The target is a protein of the C_GCAxxG_C_C family from the Terrabacteria group, or possibly one domain of it.

Target sequence: MVVDNTKQDFIEKVSKKAGDYEEMSVNCAQGTIAALAEEFDFDGIEELIKSASFFPGIMLRGETCGAVTGGLMALGMALGREKLSDPSYKTPEAAEELLRRRTLVWNFCEEFKEKWGSTMCNCVRPAIMGRDYNTMIPEERVQFINDDGAKMCRQPPEFAARLIAEILLAEGIEPKR

The starting design is a 77-residue minibinder: SEIRELRARLAQARDDYRKLRRKYVEKRRKLRETIAAGDFLRASMYRDYVRMLVDALPYQIDRIIELRRRLRRARAA

Predicted complex (target, then binder):
Amino acid sequence: MVVDNTKQDFIEKVSKKAGDYEEMSVNCAQGTIAALAEEFDFDGIEELIKSASFFPGIMLRGETCGAVTGGLMALGMALGREKLSDPSYKTPEAAEELLRRRTLVWNFCEEFKEKWGSTMCNCVRPAIMGRDYNTMIPEERVQFINDDGAKMCRQPPEFAARLIAEILLAEGIEPKR
Amino acid sequence: SEIRELRARLAQARDDYRKLRRKYVEKRRKLRETIAAGDFLRASMYRDYVRMLVDALPYQIDRIIELRRRLRRARAA
Repeated sequence: MVVDNTKQDFIEKVSKKAGDYEEMSVNCAQGTIAALAEEFDFDGIEELIKSASFFPGIMLRGETCGAVTGGLMALGMALGREKLSDPSYKTPEAAEELLRRRTLVWNFCEEFKEKWGSTMCNCVRPAIMGRDYNTMIPEERVQFINDDGAKMCRQPPEFAARLIAEILLAEGIEPKR
Repeated sequence: SEIRELRARLAQARDDYRKLRRKYVEKRRKLRETIAAGDFLRASMYRDYVRMLVDALPYQIDRIIELRRRLRRARAA
């Protein structure tokens, strides 16, 4: 059986880019959404990056991992509701499509949780680095930097971006050329 | 003793400062390289890291100064 290496090469490129952007910016939400937005040519990449600024750990509280929140932003761009006034759920077909989309997003979160034990940064970071940090505290920020935290924390953005790239391709959303 | 403990903390704080300084130099170089390549998205990301480092350096300097002051007081007692 011959595996389609072009699709897998693209997925690996997106995954690596998300990791690179996390390592460069020290923001896993921005790294994840920036890589996906760039490779799938989402409108408004600058606005998406800006909007993701405070999502890591829900403003560094150790809560939801930025790879998850950045990934949800990407899934929202592709599968989300267009307008608040959109009556798209009024027919059985629209309701079925909404359920299908919600199930895809739900499963992304479940796969992330299975990989890392939780979607929470206060579980994910210890799994990777052996401890957590409150980088609102200057001493812990120094320790996080000196422990190579951005490099070590490439893994959740890489994993999230891989899963989401697979979902978007399966949904017929075409890569940027 | 208090003096021995303060000496150990000062040595660690100086080492932490040197590691921060080295990382700052590295990331500033990466920033220059991305600007020269015209890669402004990646440059903006390195600028964020550089800012984080610039914000951390004064804290670490202040910590060293305070530990020196405490050590001076402990030696004078």

The site on the target is mostly helical and has two parts, one around Tyr21, Met24 and Val26, the other running from Pro138 to Ala150. The binder's first helix lies against the latter, while its second helix spans both. All structures here are computed, so read every effect on binding as a prediction and not a measurement.

Each round mutates the baseline, the best design so far.

## Round 1: L41I and Y59S

With L41I and Y59S, the design ranks far worse than the start. Binder residue 41 trades the target's Tyr21 for Ile45. The binder's Tyr59 rests on target Pro138, Glu139 and Val142, whereas serine only grazes Pro138 and Val142. Losing the ring's broad surface is a plausible cost, though either mutation could be responsible. Neither is kept.

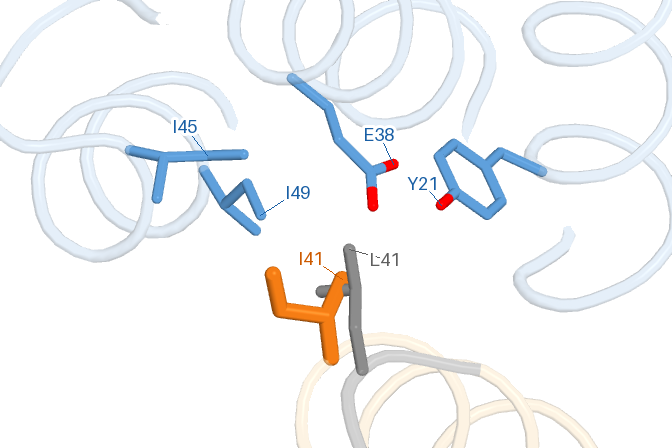
L41I, with the old side chain gray, the new one orange, and target Tyr21, Glu38, Ile45 and Ile49 blue. In every panel, a dashed line is a polar contact in that particular model; the text follows the consensus of the predictions, so the two can differ.

## Round 2: L20F and Y46N

L20F and Y46N sharply decrease predicted affinity. Binder Phe20 keeps leucine's contacts with target Val142 and Ile145 but loses Asn146, and the small, polar Asn46 hardly reaches target Met24, which tyrosine covers. Although binder Gln60 picks up Val142, binder Lys19 and Tyr49 let go of Asn146 and Met24, respectively. Packing appears to loosen across the site, and the baseline stands.

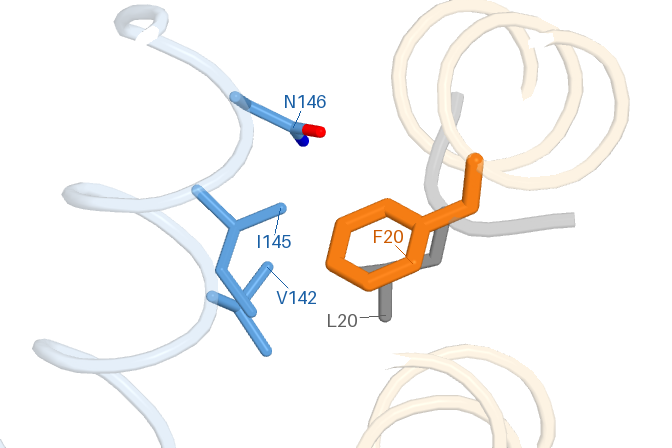
L20F beside target Val142, Ile145 and Asn146.

## Round 3: M45W and M52I

The variant carrying M45W and M52I ranks worse and is dropped. Tryptophan retains methionine's contacts with target Tyr21, Met24 and Ser25 and adds a hydrogen bond to Gln30. Binder residue 52, however, loses target Val26 and Ile145, keeping only Arg141, perhaps because isoleucine branches too near the backbone. Binder Leu41 also shifts from Tyr21 to Ile49, and binder Tyr49 leaves Met24.

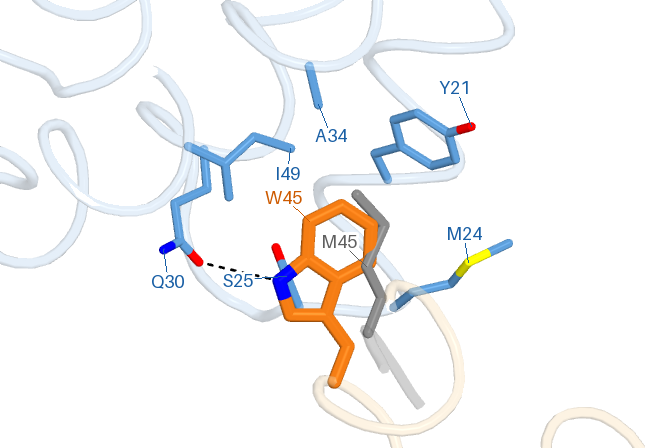
M45W among target Tyr21, Met24, Ser25 and Gln30.

## Round 4: R42Y and Y49H

Combining R42Y with Y49H gives a much worse ranking. In the baseline, which stays, Arg42 hydrogen-bonds to target Tyr21, and Tyr49 lies against target Met24, Val26 and Ala150. The variant cannot be placed reliably on the target, so its contacts are unknown. Histidine may be too small and polar for that nonpolar patch.

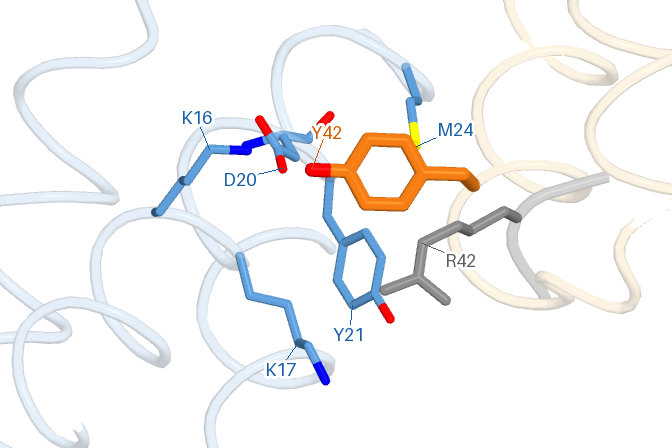
R42Y, laid onto the baseline's pose, near target Lys17, Tyr21 and Met24.

## Round 5: R21Y and M45R

After R21Y and M45R, predicted affinity decreases greatly, and both are discarded. No trustworthy pose emerges. Binder Arg21 has no stable target contact to lose, so suspicion falls on position 45, where a charged group replaces a methionine nestled against target Tyr21, Met24 and Ser25.

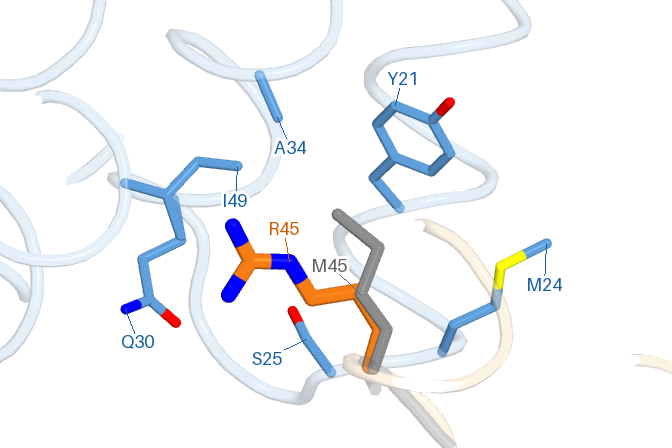
M45R, superposed on the baseline's pose, with target Tyr21, Met24 and Ser25.

## Round 6: M45F and Y49F

M45F and Y49F increase predicted affinity, and both enter the baseline. Binder Phe45 holds target Tyr21, Met24 and Ser25 and extends to Ala34 and Ile49, suggesting that the ring fills this largely hydrophobic space better than methionine. Binder Phe49 keeps tyrosine's contacts with target Met24, Val26 and Ala150, so the hydroxyl seems dispensable. The gain belongs to the pair, since neither is tested alone.

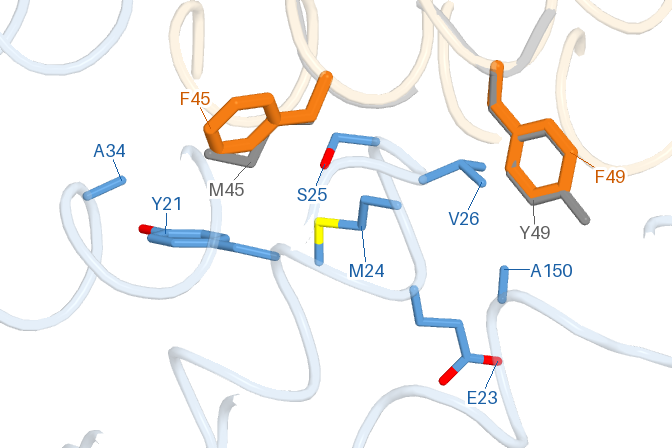
M45F and Y49F against target Tyr21, Met24, Val26, Ala34 and Ala150.

## Round 7: R4E and V54I

R4E and V54I leave the ranking about the same. Neither binder position engages the target steadily before or after, which may be why even a charge reversal is tolerated. The baseline is unchanged.

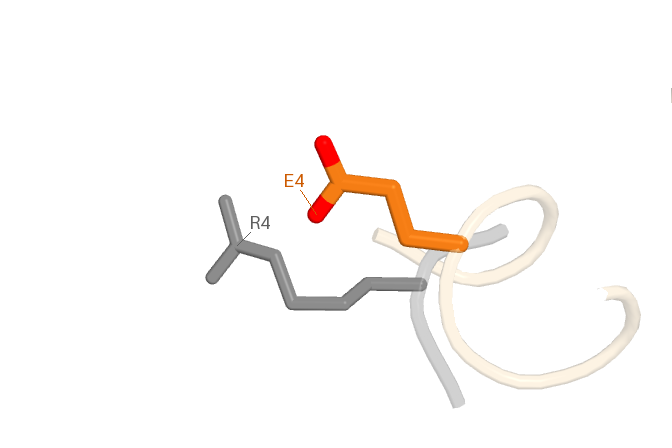
R4E, with no target residue near enough to draw.

## Round 8: F49M and L53W

Introducing F49M and L53W makes the design rank far worse, so neither is adopted. The baseline's Phe49 covers target Met24, Val26 and Ala150, and its Leu53 meets target Ile145. Flexible methionine may replace the ring poorly, or tryptophan may crowd its neighbours, but the variant's placement is too uncertain to tell.

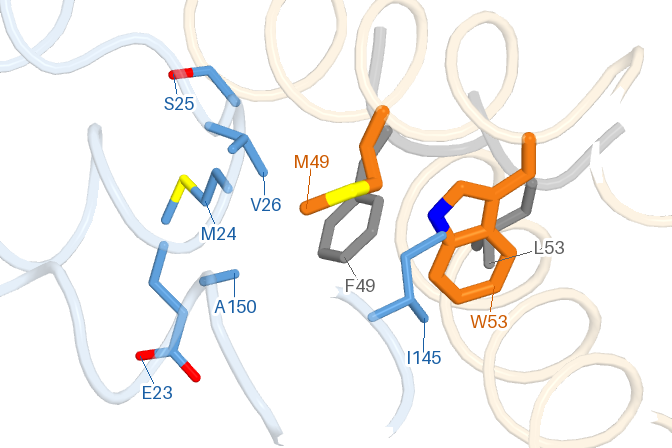
F49M and L53W near target Met24, Val26, Ile145 and Ala150.

## Round 9: R42D and Y46L

Under R42D and Y46L, predicted affinity decreases. Aspartate removes a positive charge from beside target Lys17, which should help, but gives up arginine's contact with Tyr21. Both new side chains still touch target Met24, and binder Phe45 gains Gln30. Packing by the larger originals may matter more than charge relief, and they remain.

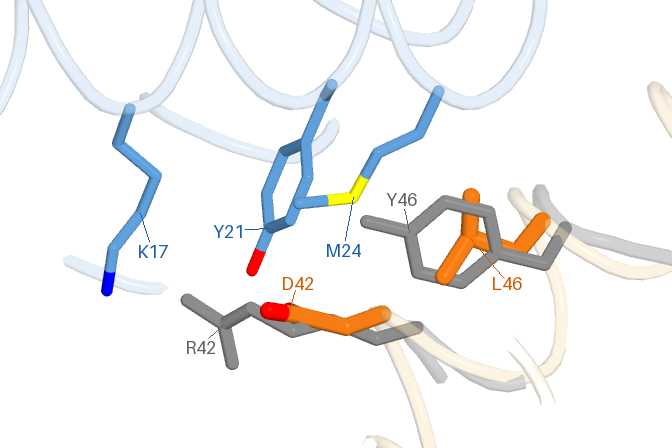
R42D and Y46L beside target Lys17, Tyr21 and Met24.

## Round 10: K19S and F45I

The K19S and F45I variant ranks much worse and is set aside. It has no dependable pose, but both mutations shorten side chains that contact the target in the baseline. Serine may fall short of target Asn146, and isoleucine probably cannot span target Tyr21, Ala34 and Ile49 as phenylalanine does.

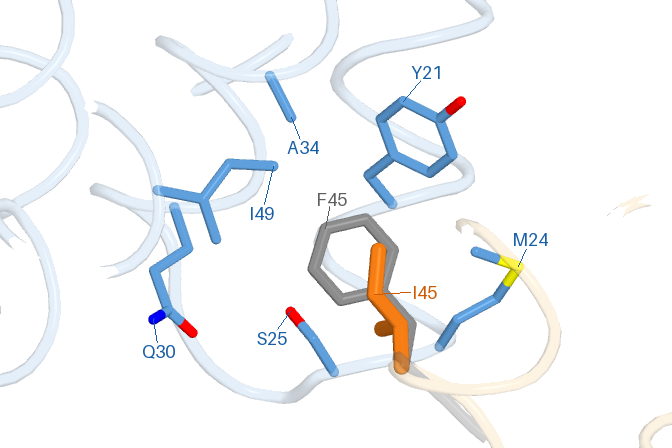
F45I with target Tyr21, Met24, Ala34 and Ile49.

## Round 11: L57I and Y59W

With L57I and Y59W, the design ranks better and becomes the baseline. Binder position 57 has no lasting target contact in either form. Trp59 meets the same target residues as tyrosine: Pro138, Glu139 and Val142. Its larger ring may cover them more fully, though the contacts alone do not explain the gain.

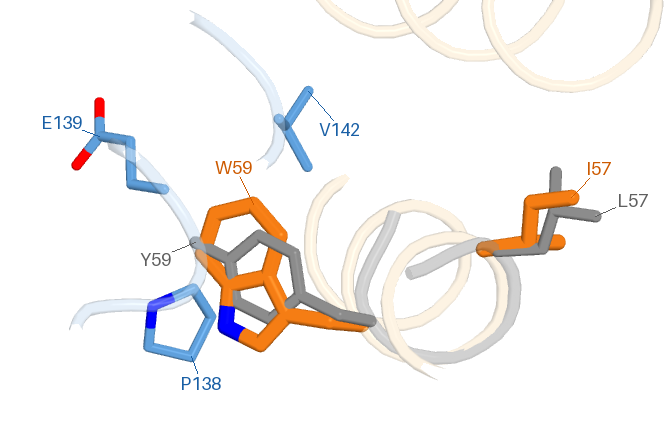
Y59W and L57I, shown with target Pro138, Glu139 and Val142.

## Round 12: D16Q and L41V

D16Q and L41V decrease predicted affinity. Binder Gln16 still touches target Asn146 but lacks the backbone hydrogen bond seen with aspartate, and binder Leu20 loses Val142. Binder Val41 keeps target Tyr21 and adds Ile49, so the cost may lie along the first helix. The baseline holds.

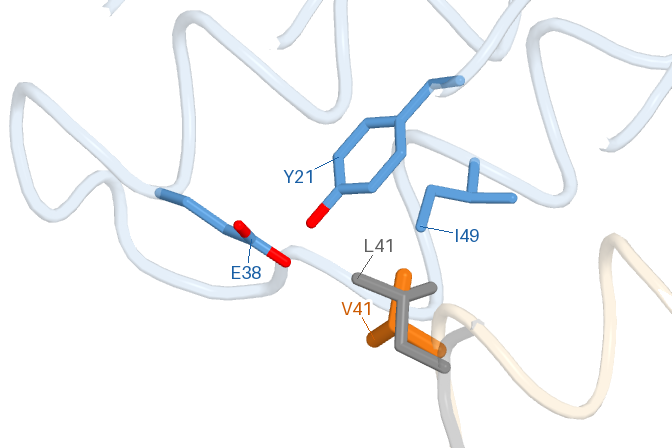
L41V near target Tyr21, Glu38 and Ile49.

## Round 13: M52L and A56T

When M52L joins A56T, predicted affinity increases, and both are carried forward. Leucine preserves methionine's contacts with target Val26, Arg141 and Ile145, with less flexibility to lose on binding. Binder Ala56 only brushes target Val142 and Ile145, whereas threonine leans on Arg141 and hydrogen-bonds to it. Binder Asp16 also gains Val142. Either mutation, or both, could supply the benefit.

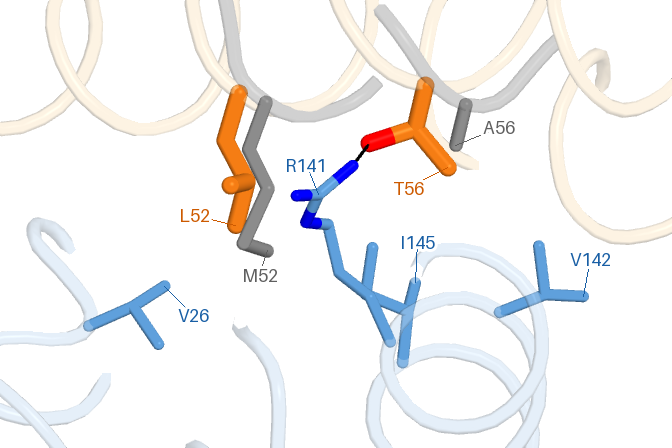
M52L and A56T facing target Val26, Arg141, Val142 and Ile145.

## Round 14: K19R and F49L

Together, K19R and F49L rank far worse and are rejected. Binder Arg19 keeps lysine's contact with target Asn146 and adds a hydrogen bond to its backbone. Binder Leu49, though, retains only target Met24, losing Val26 and Ala150. Binder Leu52 also loses Val26, and Thr56 its hydrogen bond, suggesting that the ring at 49 helps seat its neighbours.

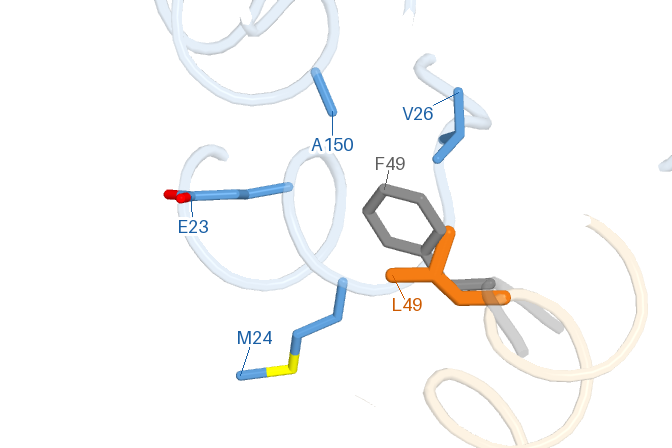
F49L beside target Glu23, Met24, Val26 and Ala150.

## Round 15: R42W and R63N

R42W and R63N bring a large decrease in predicted affinity. Tryptophan keeps target Tyr21 and Met24, adds Asp20 and removes the like charge near Lys17, but asparagine forfeits binder Arg63's salt bridge to target Glu139. Elsewhere on the binder, Asp16 gains a hydrogen bond to target Asn146, Thr56 loses its own, and Phe45 leaves target Ile49. The losses apparently dominate, and both arginines stay.

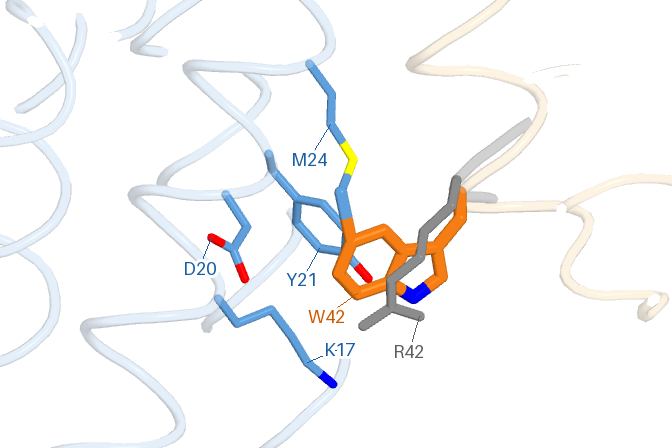
R42W among target Lys17, Asp20, Tyr21 and Met24.

## Round 16: V25A and P58D

With V25A and P58D, predicted affinity is essentially unchanged, and the baseline is retained. Neither binder position has a steady target partner in either design. Contacts gained by binder Asp16 and Thr56, and one lost by Lys23, seem to have little net effect.

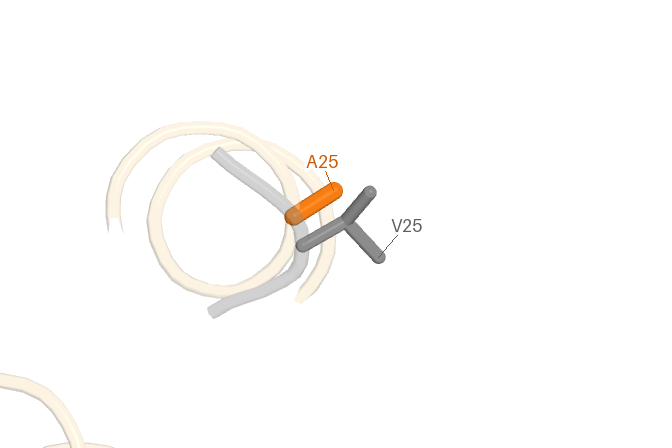
V25A, with no target residue within drawing range.

## Round 17: F45M and L52E

The pair F45M and L52E ranks worse and is not kept. Binder Met45 gives up target Ala34 and Ile49. Binder Glu52 touches target Arg141 and Ile145 but loses Val26 and forms no salt bridge, while the hydrogen bond from binder Thr56 disappears. A carboxylate probably suits this partly nonpolar spot less well than leucine.

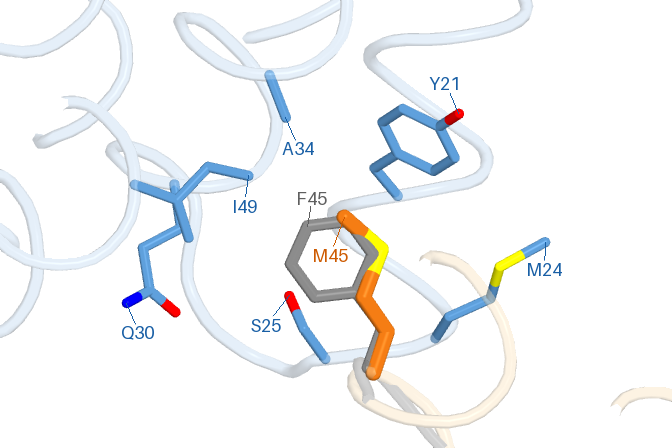
F45M with target Tyr21, Met24, Ser25, Ala34 and Ile49.

## What the target wants

The best design comes from round 13 and ranks far better than the start, with a confidently predicted interface. It carries M45F, Y49F, M52L, A56T, L57I and Y59W.

Final sequence: SEIRELRARLAQARDDYRKLRRKYVEKRRKLRETIAAGDFLRASFYRDFVRLLVDTIPWQIDRIIELRRRLRRARAA

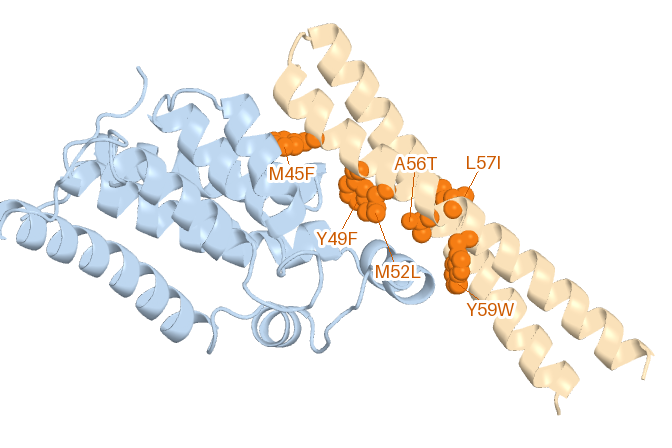
The final complex, with the target pale blue, the binder pale orange, and side chains that differ from the start as orange spheres.

The predictions favor a hydrophobic face on the binder's second helix, although paired mutations make each individual preference an inference. Phenylalanine at 45 reaches from target Tyr21 to Ala34 and Ile49, and phenylalanine at 49 covers target Met24, Val26 and Ala150. Leucine at 52 links the two parts of the site, while a large aromatic at 59 covers target Pro138 and Val142. Binder Leu20, Leu41, Tyr46 and Leu53 complete the packing.

Around that face, the predictions favor keeping polar links from binder to target: Asp16 to Asn146, Thr56 to Arg141, and Arg63 to Glu139. Binder Lys23 also pairs with target Asp148, though no round tests it. Binder Arg42 is favored over the replacements tried, despite lying near target Lys17.

The predictions disfavor variants with charge at binder position 45 or 52, smaller side chains at 46 or 59, or histidine, methionine or leucine at 49. Extra bulk or a new hydrogen bond does not appear to pay when existing packing is lost along with it.